The target is Immunity protein 50 from Pseudomonadota, or possibly one domain of it. The site considered here is a surface of loops and strands that mixes charged, polar and hydrophobic side chains, and the binder is a nanobody (VHH). Every structure and binding effect below is computed, and none has been measured.

Target sequence: MYWTDLPCNELMRRVFSTPPEVGYIDLFDIEMKRDGPTITINFDIIDTLPDKPPEKWGKDFNRCRIGLYCAGVTGVSISGILTSMSAKIEFYLREGNNRVIINGNDFSIDFMCQHIHLTGPSVYLSK

Starting nanobody: QVQLVESGGGLVQAGGSLRLSCAASGFTDNVWRMEWYRQAPGKEREGLAAIVSKGHGTRYADSVKGRFTISRDNAKNTVYLQMNSLKPEDTAVYYCNVLGLDLSGRIGEYWGQGTQVTVSA

The predicted pose of the binder on its target:
């Protein structure tokens, strides 16, 4: 499973010389809206970095941020509140019936959605 | 259970070199990211170098490019920082940071205790 298996992946394919595998993330936020319903999540990928960054990004970065926009959301289960947000993310993609699973040490996020696409990537330097 | 043991710090004259080591124990073979940071008195902590397990996985802060080299020995779960052409401005406490899957199957991010590097004029 590769991040480039998700829709809106053009920038991901441009900035990585090989497709980056879906794996572990550092989750920063999740937002749910009843209108849709929608879930937006933002996180860093933690086991790889862009190796073909656009010139305007420079090379002075140690983090890569991406996000997901999920629409037609159902079956939401969220458990745990943690001070650490590192997790494994998994996708089960079927047209109109996608499942997103995020499991950390003592938290989990699990939902279904009709539509899912990438946002980002971008890069930054963590202090 | 997880333990990071830093070594290689000390006093060195400007223009000199040091090699820092950080030996990580208590992780599986899944150690995804190892990093070096430093913090000088009165300043914010600064990320210096990162090495990731996948792809072309080294990155450097502009302040140390060309002078510092990060490397790892996966057999020993050890990260190194080779520091050349040291300047008094490099004086700081240097920290390693390791992220991976520990032996109990939990995701863990850990910091070393820090090692002092002092560069005299």
């Amino acid at each position: 499973m590769y991040w480039t298996d998700l829709p809106c992946n053009e920038l991901m394919r441009r900035v990585f010389s090989t497709p980056p595998e879906v794996g572990y993330i550092d989750l920063f936020d999740i937002e749910m809206k009843r209108d849709g319903p929608t879930i937006t999540i933002n996180f860093d990928i933690i086991d790889t970095l862009p190796d073909k960054p656009p010139e305007k990004w420079g090379k002075d970065f140690n983090r890569c941020r991406i996000g997901l926009y999920c629409a037609g959301v159902t079956g939401v289960s969220i458990s745990g509140i943690l001070t650490s947000m590192s997790a494994k993310i998994e996708f089960y993609l079927r047209e109109g019936n996608n499942r997103v699973i995020i499991n950390g040490n003592d938290f989990s996020i699990d939902f279904m959605c009709q539509h899912i696409h990438l946002t980002g990537p971008s890069v930054y330097l963590s202090k | 259970q997880v333990q990071l043991v830093e070594s290689g710090g000390g006093l060195v004259q400007a223009g000199g070199s040091l090699r820092l080591s950080c030996a990580a124990s208590g992780f599986t073979d899944n150690v995804w990211r190892m990093e070096w940071y430093r913090q000088a008195p009165g300043k914010e902590r600064e990320g210096l170098a990162a090495i990731v397990s996948k792809g072309h996985g080294t990155r450097y802060a502009d302040s140390v490019k060309g002078r510092f080299t990060i490397s790892r020995d996966n057999a020993k779960n050890t990260v190194y920082l080779q520091m050349n052409s040291l300047k008094p401005e490099d004086t700081a406490v240097y920290y390693c940071n390791v992220l991976g899957l520990d032996l109990s199957g939990r995701i863990g991010e850990y910091w070393g205790q820090g090692t002092q590097v002092t560069v005299s004029a």

Residues are numbered sequentially along each chain, without an antibody numbering scheme. At the outset, binder CDR1 lies against target Y24, I46 and D47, CDR2 follows the target loop from D47 to P50, and CDR3 reaches target S86, N105 and D106. Each mutant is made from, and compared with, the current lead, which begins as the starting nanobody.

## Mutant 1: R106L

Binder R106, in CDR3, packs against target N105 and forms a salt bridge with target D106. In the presence of R106L, predicted binding appears diminished, and the lead is unchanged. The mutant has no reliable pose, but leucine cannot pair with a carboxylate, so loss of the salt bridge is a likely cause.

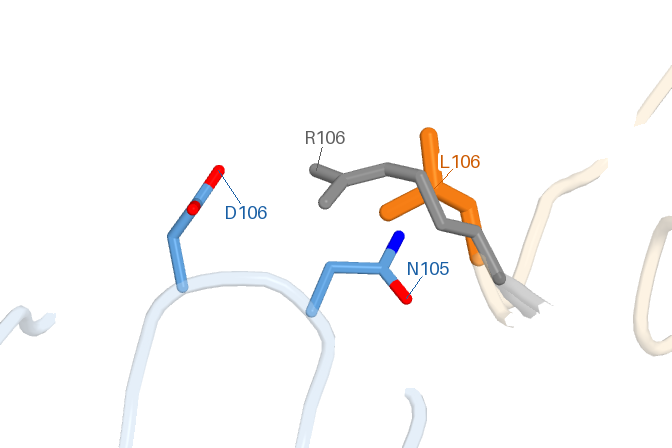
R106L beside target N105 and D106, with the old side chain gray, the new one orange and target residues blue. Here and below, any dashes link polar atoms that lie close in one sampled model; the description keeps to bonds found in a majority of the models.

## Mutant 2: L99T

Binder L99, in CDR3, rests against target I46. Carrying L99T, the modelled complex appears more stable, and this mutant becomes the current lead. Threonine only grazes I46. Elsewhere, binder E35 gains a hydrogen bond to target N62, while binder K65 comes near the like charge of target K59. The shorter side chain may let the neighboring surface settle more favorably.

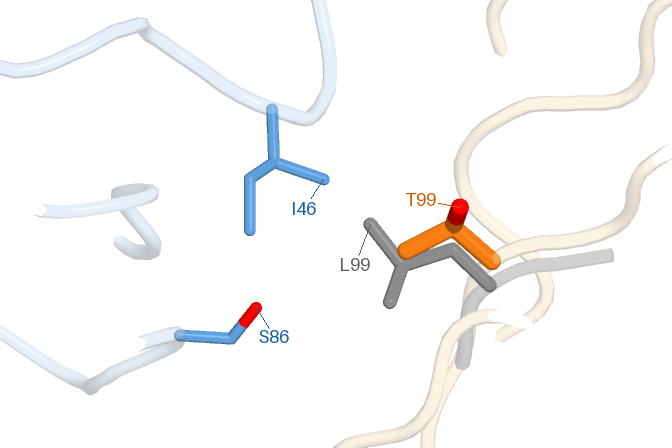
L99T with target I46 and S86.

## Mutant 3: I107S

Binder I107, in CDR3, packs against target Y24, S86 and A87, and its backbone hydrogen-bonds to target N105. Owing to I107S, the complex is predicted to strengthen, and the substitution is carried forward. Serine keeps the Y24 contact and the bond to N105, and binder S53 gains a backbone-to-backbone hydrogen bond with target D47. Less packing with a better outcome suggests that isoleucine is too bulky here.

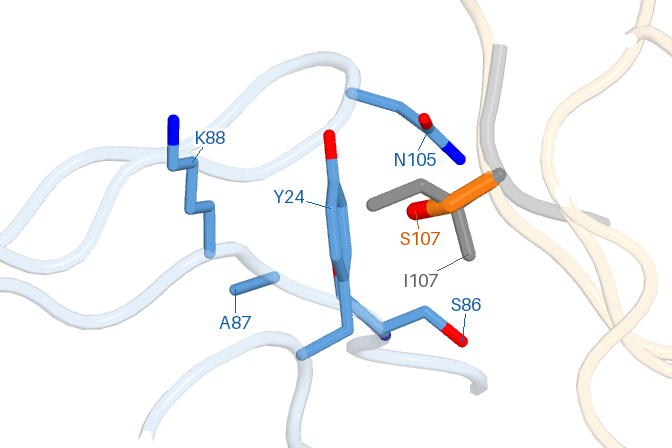
I107S among target Y24, S86, A87 and N105.

## Mutant 4: A50S+S53A+G108I

In the binder's CDR2, A50 grazes target N62 and S53 makes its backbone bond with target D47. Binder G108, in CDR3, only brushes target S86. With A50S+S53A+G108I, predicted binding appears greatly diminished, and all three are discarded. No dependable pose emerges, so the contacts offer no explanation, and no single substitution can be blamed.

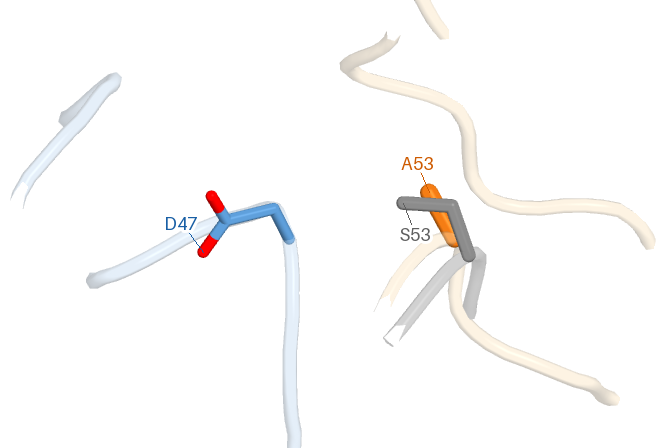
S53A beside target D47.

## Mutant 5: G47R+V52I+G108A

Binder G47, in the framework, has only glancing contact with target N62, L125 and S126. Binder V52, in CDR2, packs against target D47, T48 and L49, and binder G108 brushes target S86. Carrying G47R+V52I+G108A, the modelled complex appears far less stable, and the lead stands. Again the pose is uncertain. An arginine near the positive target R63 or crowding at binder position 52 could contribute, but neither is tested alone.

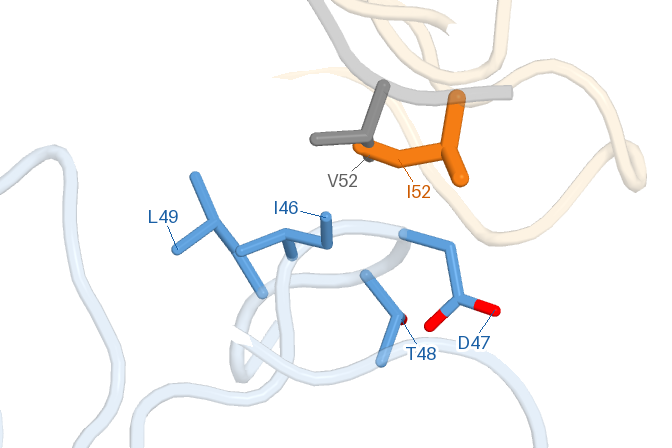
V52I against target I46, D47, T48 and L49.

## Mutant 6: G47L+A50G

Binder G47 and A50 both lie at the edge of contact with target N62. With G47L+A50G, the complex is predicted to hold about as well as before, and the pair is not adopted. Leucine packs against N62, while the new glycine makes no lasting contact. Hydrogen bonds from binder Y37 to target R63 and from binder S53 to target D47 disappear, so gains and losses may cancel.

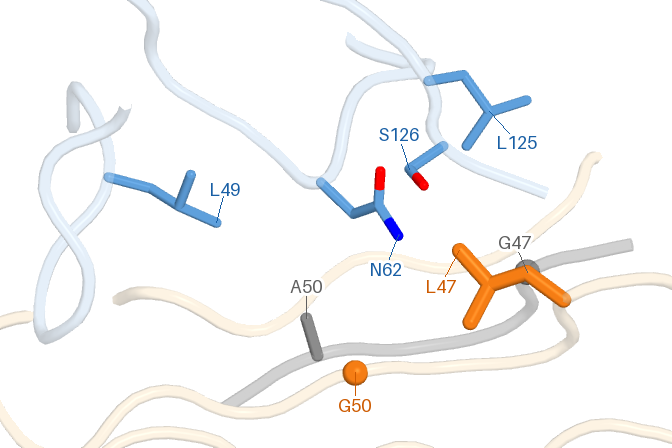
G47L+A50G near target L49, N62, L125 and S126.

## Mutant 7: S107Y

Binder S107 touches target Y24 and bonds through its backbone to target N105. In the presence of S107Y, predicted binding appears sharply diminished, so serine stays. Tyrosine keeps that bond and spreads across target Y24, S86, A87, G104 and N105, but binder S53 loses its backbone bond to target D47. The ring probably props the nanobody out of position, a reminder that broader contact need not mean a better fit.

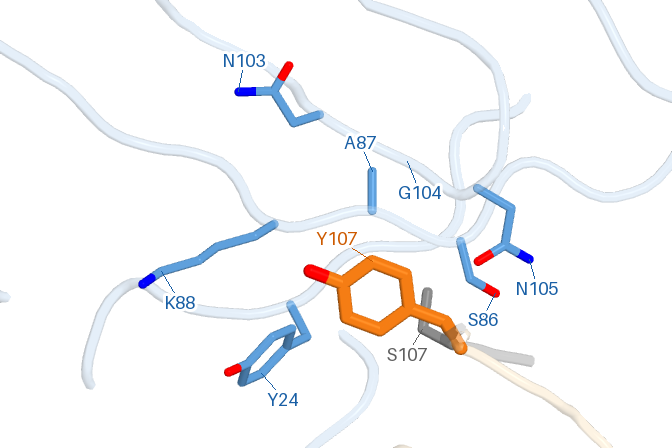
S107Y among target Y24, S86, A87, G104 and N105.

## Mutant 8: S107N

The same binder serine, beside target Y24 and N105, is replaced by a somewhat larger polar residue. Carrying S107N, the modelled complex appears much less stable than the current lead, which is retained. No trustworthy pose is available. Taken with the isoleucine and tyrosine results, this suggests that small size matters more here than polarity.

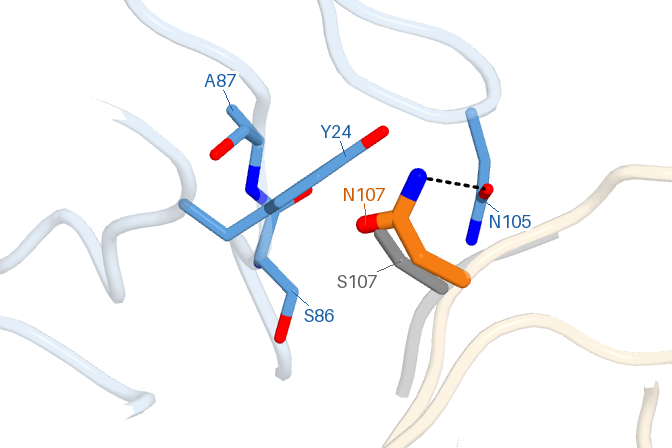
S107N with target Y24, S86, A87 and N105.

## Mutant 9: A50L

Binder A50 scarcely reaches target N62. With A50L, the predicted stability of the complex stays about the same, and alanine is kept. Leucine packs against N62, and binder R33 gains contact with target I46 and a hydrogen bond to the N62 backbone. However, binder E35 loses its bonds to target N62 and R63, and binder Y37 loses its bond to R63. The added bulk seems to trade one set of interactions for another.

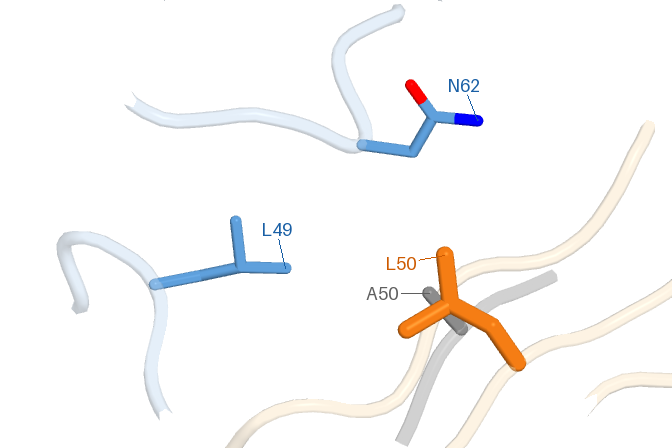
A50L beside target L49 and N62.

## Mutant 10: L101N

Binder L101, in CDR3, makes only marginal contact with target Y24. In the presence of L101N, predicted binding appears greatly diminished, and leucine remains. The mutant cannot be placed with confidence, and so light a contact does not explain the loss. Leucine may instead support the shape of CDR3.

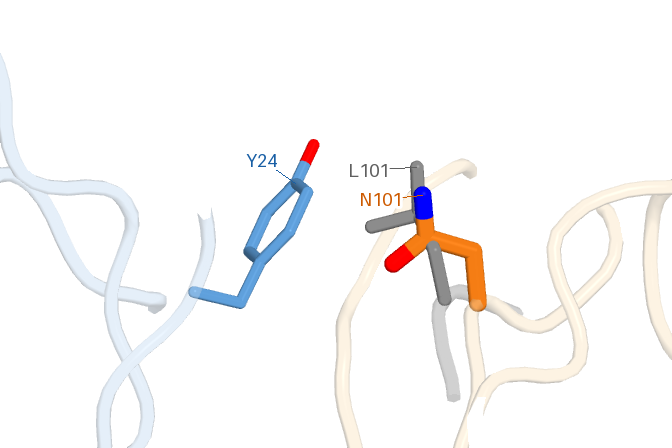
L101N near target Y24.

## Mutant 11: G47W+A50M+G108L

Binder G47 skims target N62, L125 and S126, binder A50 skims N62, and binder G108 skims target S86. Carrying G47W+A50M+G108L, the modelled complex appears more stable, and all three enter the current lead.

Tryptophan packs against target N62 and L125, methionine packs against target L49 and N62, and leucine just brushes target S84. Binder Y37 gains hydrogen bonds to N62 and the S126 backbone, and binder H56 meets target D51. In exchange, binder V52, S53 and R59 lose their links to target L49, D47 and P50, respectively. Filling the space around N62 plausibly outweighs these losses, although this mutant cannot divide the credit.

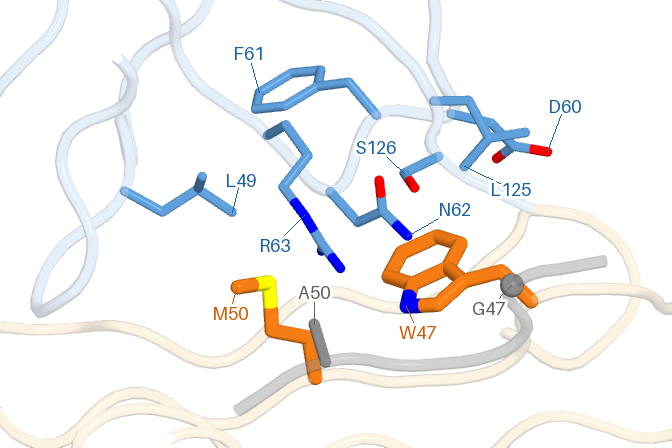
G47W+A50M around target L49, N62, L125 and S126.

## Mutant 12: V52Y

In the current lead, binder V52 packs against target T48. Owing to V52Y, the complex is predicted to weaken severely, and valine is kept. Tyrosine covers target D47, T48 and L49, and binder S107 regains a backbone bond to target N105. Yet binder E35 and Y37 lose their hydrogen bonds to target N62, and Y37 also releases the S126 backbone. The large ring probably shifts the framework away from its polar partners.

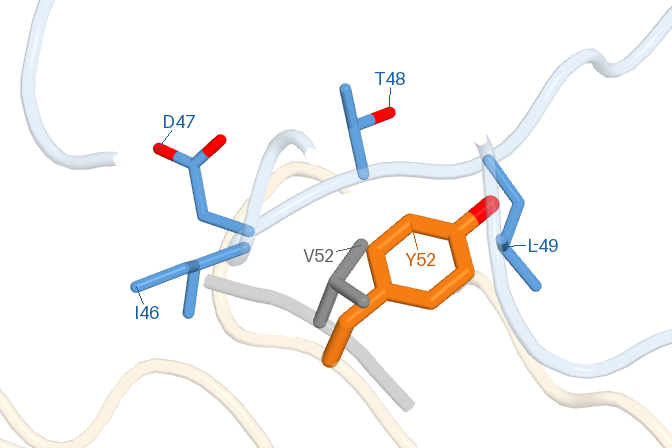
V52Y against target D47, T48 and L49.

## Mutant 13: W47Y

Binder W47 lies against target N62 and L125. In the presence of W47Y, predicted binding appears diminished, so tryptophan stays. Tyrosine touches the same residues, but the surrounding hydrogen bonds change. Binder E35 loses target N62, binder Y37 loses the target S126 backbone, and binder R59 switches from the backbone of target F61 to that of P50. New bonds from binder S107 to target S86 and N105 evidently do not compensate. The broader indole ring may seat the framework better.

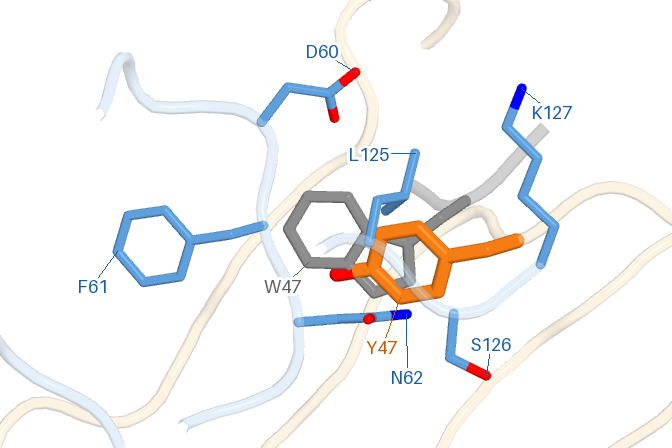
W47Y with target F61, N62, L125 and S126.

## Mutant 14: K54H

Binder K54, in CDR2, forms salt bridges with target E21 and D47, and also packs against D47 and pairs with its backbone. Carrying K54H, the modelled complex appears far less stable, and the lead is unchanged. Histidine keeps the packing and backbone pairing and hydrogen-bonds to D47, but the salt bridges vanish, as does the contact of binder H56 with target D51. A shorter, mostly neutral ring probably suits this acidic patch less well than flexible, positive lysine.

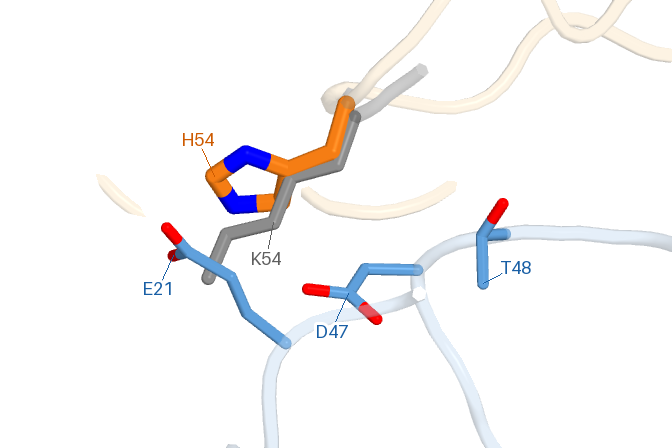
K54H beside target E21, D47 and T48.

## Mutant 15: G105K+S107T

In CDR3, binder G105 grazes target N105, and binder S107 now hydrogen-bonds to target S86. Owing to G105K+S107T, the complex is predicted to weaken, and neither is kept. Lysine finds no stable partner, while threonine packs against S86 and bonds through its backbone to target N105. Binder Y37 loses its bonds to target N62 and S126, and binder E109 loses a salt bridge with target R63. Either the extra bulk at 107 or the loss of a flexible glycine could be responsible.

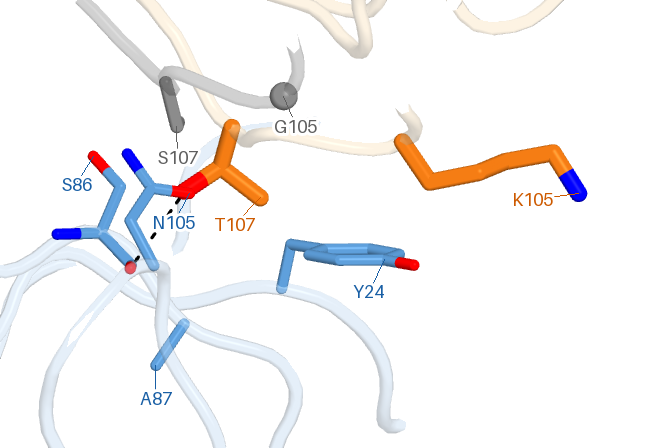
G105K+S107T near target Y24, S86, A87 and N105.

## Mutant 16: M50I+S107A

Binder M50 packs against target L49 and N62, and binder S107 hydrogen-bonds to target S86. In the presence of M50I+S107A, predicted binding appears enhanced, and this mutant becomes the current lead. Isoleucine keeps methionine's partners, and binder V52 regains contact with L49. Alanine touches target Y24 and bonds to S86 through its backbone, so a hydroxyl seems dispensable. The gain could come from the more rigid side chain at 50, the smaller one at 107, or both.

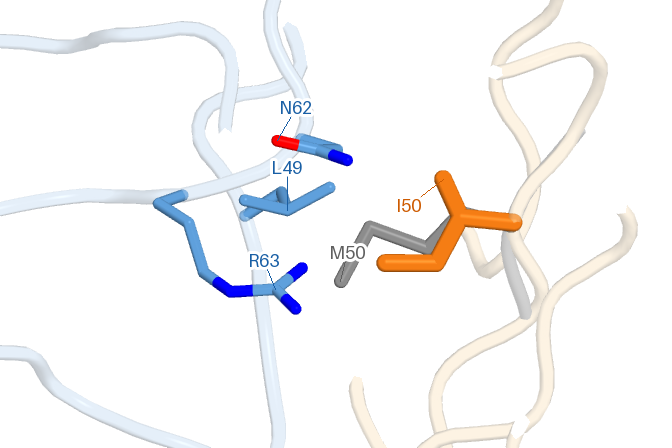
M50I beside target L49, N62 and R63.

## Mutant 17: W47G

Binder W47 now spans target D60, N62 and L125. Carrying W47G, which restores the starting residue, the modelled complex appears far less stable, and tryptophan is retained. Glycine holds no contact with the target. Binder E35 and Y37 lose hydrogen bonds to target N62 and S126, respectively, and binder D62 leaves target K59. This single substitution isolates the tryptophan, which appears to supply packing and to steady its neighbors.

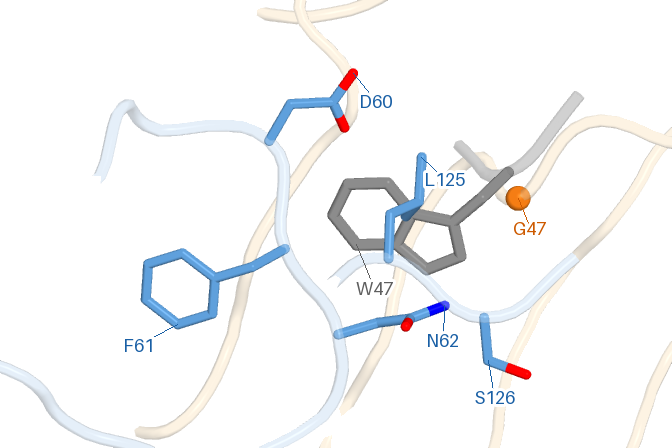
W47G with target D60, N62, L125 and S126.

## Mutant 18: W47Y+K54E

Binder W47 covers target D60, N62 and L125. Binder K54 forms a salt bridge with target E21, packs against target D47, and bonds through its backbone to D47 and T48. Owing to W47Y+K54E, the complex is predicted to weaken, and the lead stands.

Tyrosine no longer packs against D60. Glutamate keeps the backbone bonds but places a negative charge beside E21 and D47. Binder R59 loses its bond to the target F61 backbone, and binder A107 exchanges target S86 for N105. Repulsion probably contributes, but W47Y alone is also unfavorable in an earlier lead. The decline is milder than with K54H, so charge alone may not explain position 54.

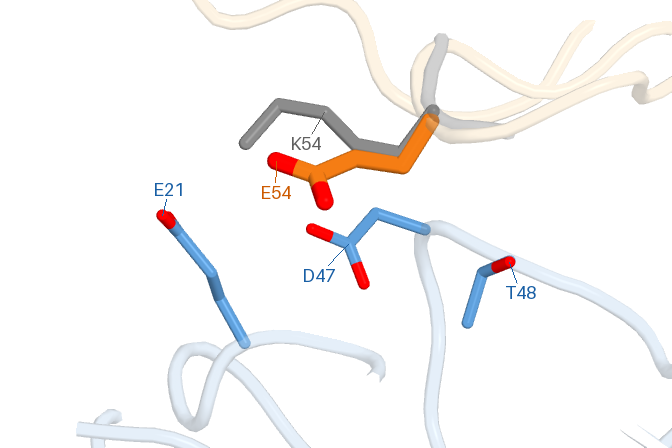
K54E beside target E21, D47 and T48.

## What the target favors

The best design overall is mutant 16, which differs from the start by G47W+A50I+L99T+I107A+G108L. It is predicted to bind far better than the starting nanobody, and its interface is modelled with confidence.

Final nanobody: QVQLVESGGGLVQAGGSLRLSCAASGFTDNVWRMEWYRQAPGKEREWLAIIVSKGHGTRYADSVKGRFTISRDNAKNTVYLQMNSLKPEDTAVYYCNVTGLDLSGRALEYWGQGTQVTVSA

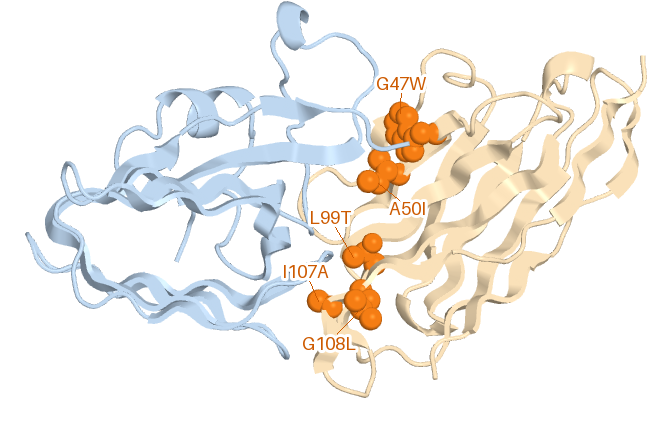
The final complex, with the target pale blue, the binder pale orange and side chains that differ from the start as orange spheres.

The predictions favor a large aromatic residue at binder position 47, with tryptophan the best tried, to cover target D60, N62 and L125. Beside it, hydrophobic I50 packs against target L49 and N62, although its own contribution is not isolated, nor is that of binder L108. Binder E35 and Y37 hydrogen-bond to target N62, and these bonds are lost in several less favorable mutants. Binder W32, never varied, rests on target Y24, I46 and D47.

The target's acidic patches are best met by positive side chains, with binder K54 at target E21 and binder R106 at target D106. Target R63 pairs with binder E35 and E109. Elsewhere the predictions favor modest size: alanine or serine at binder position 107, threonine over leucine at 99, and valine at 52. They argue against tyrosine at 52 or 107, asparagine at 101 or 107, shrinking W47, and removing the positive charge at 54 or 106.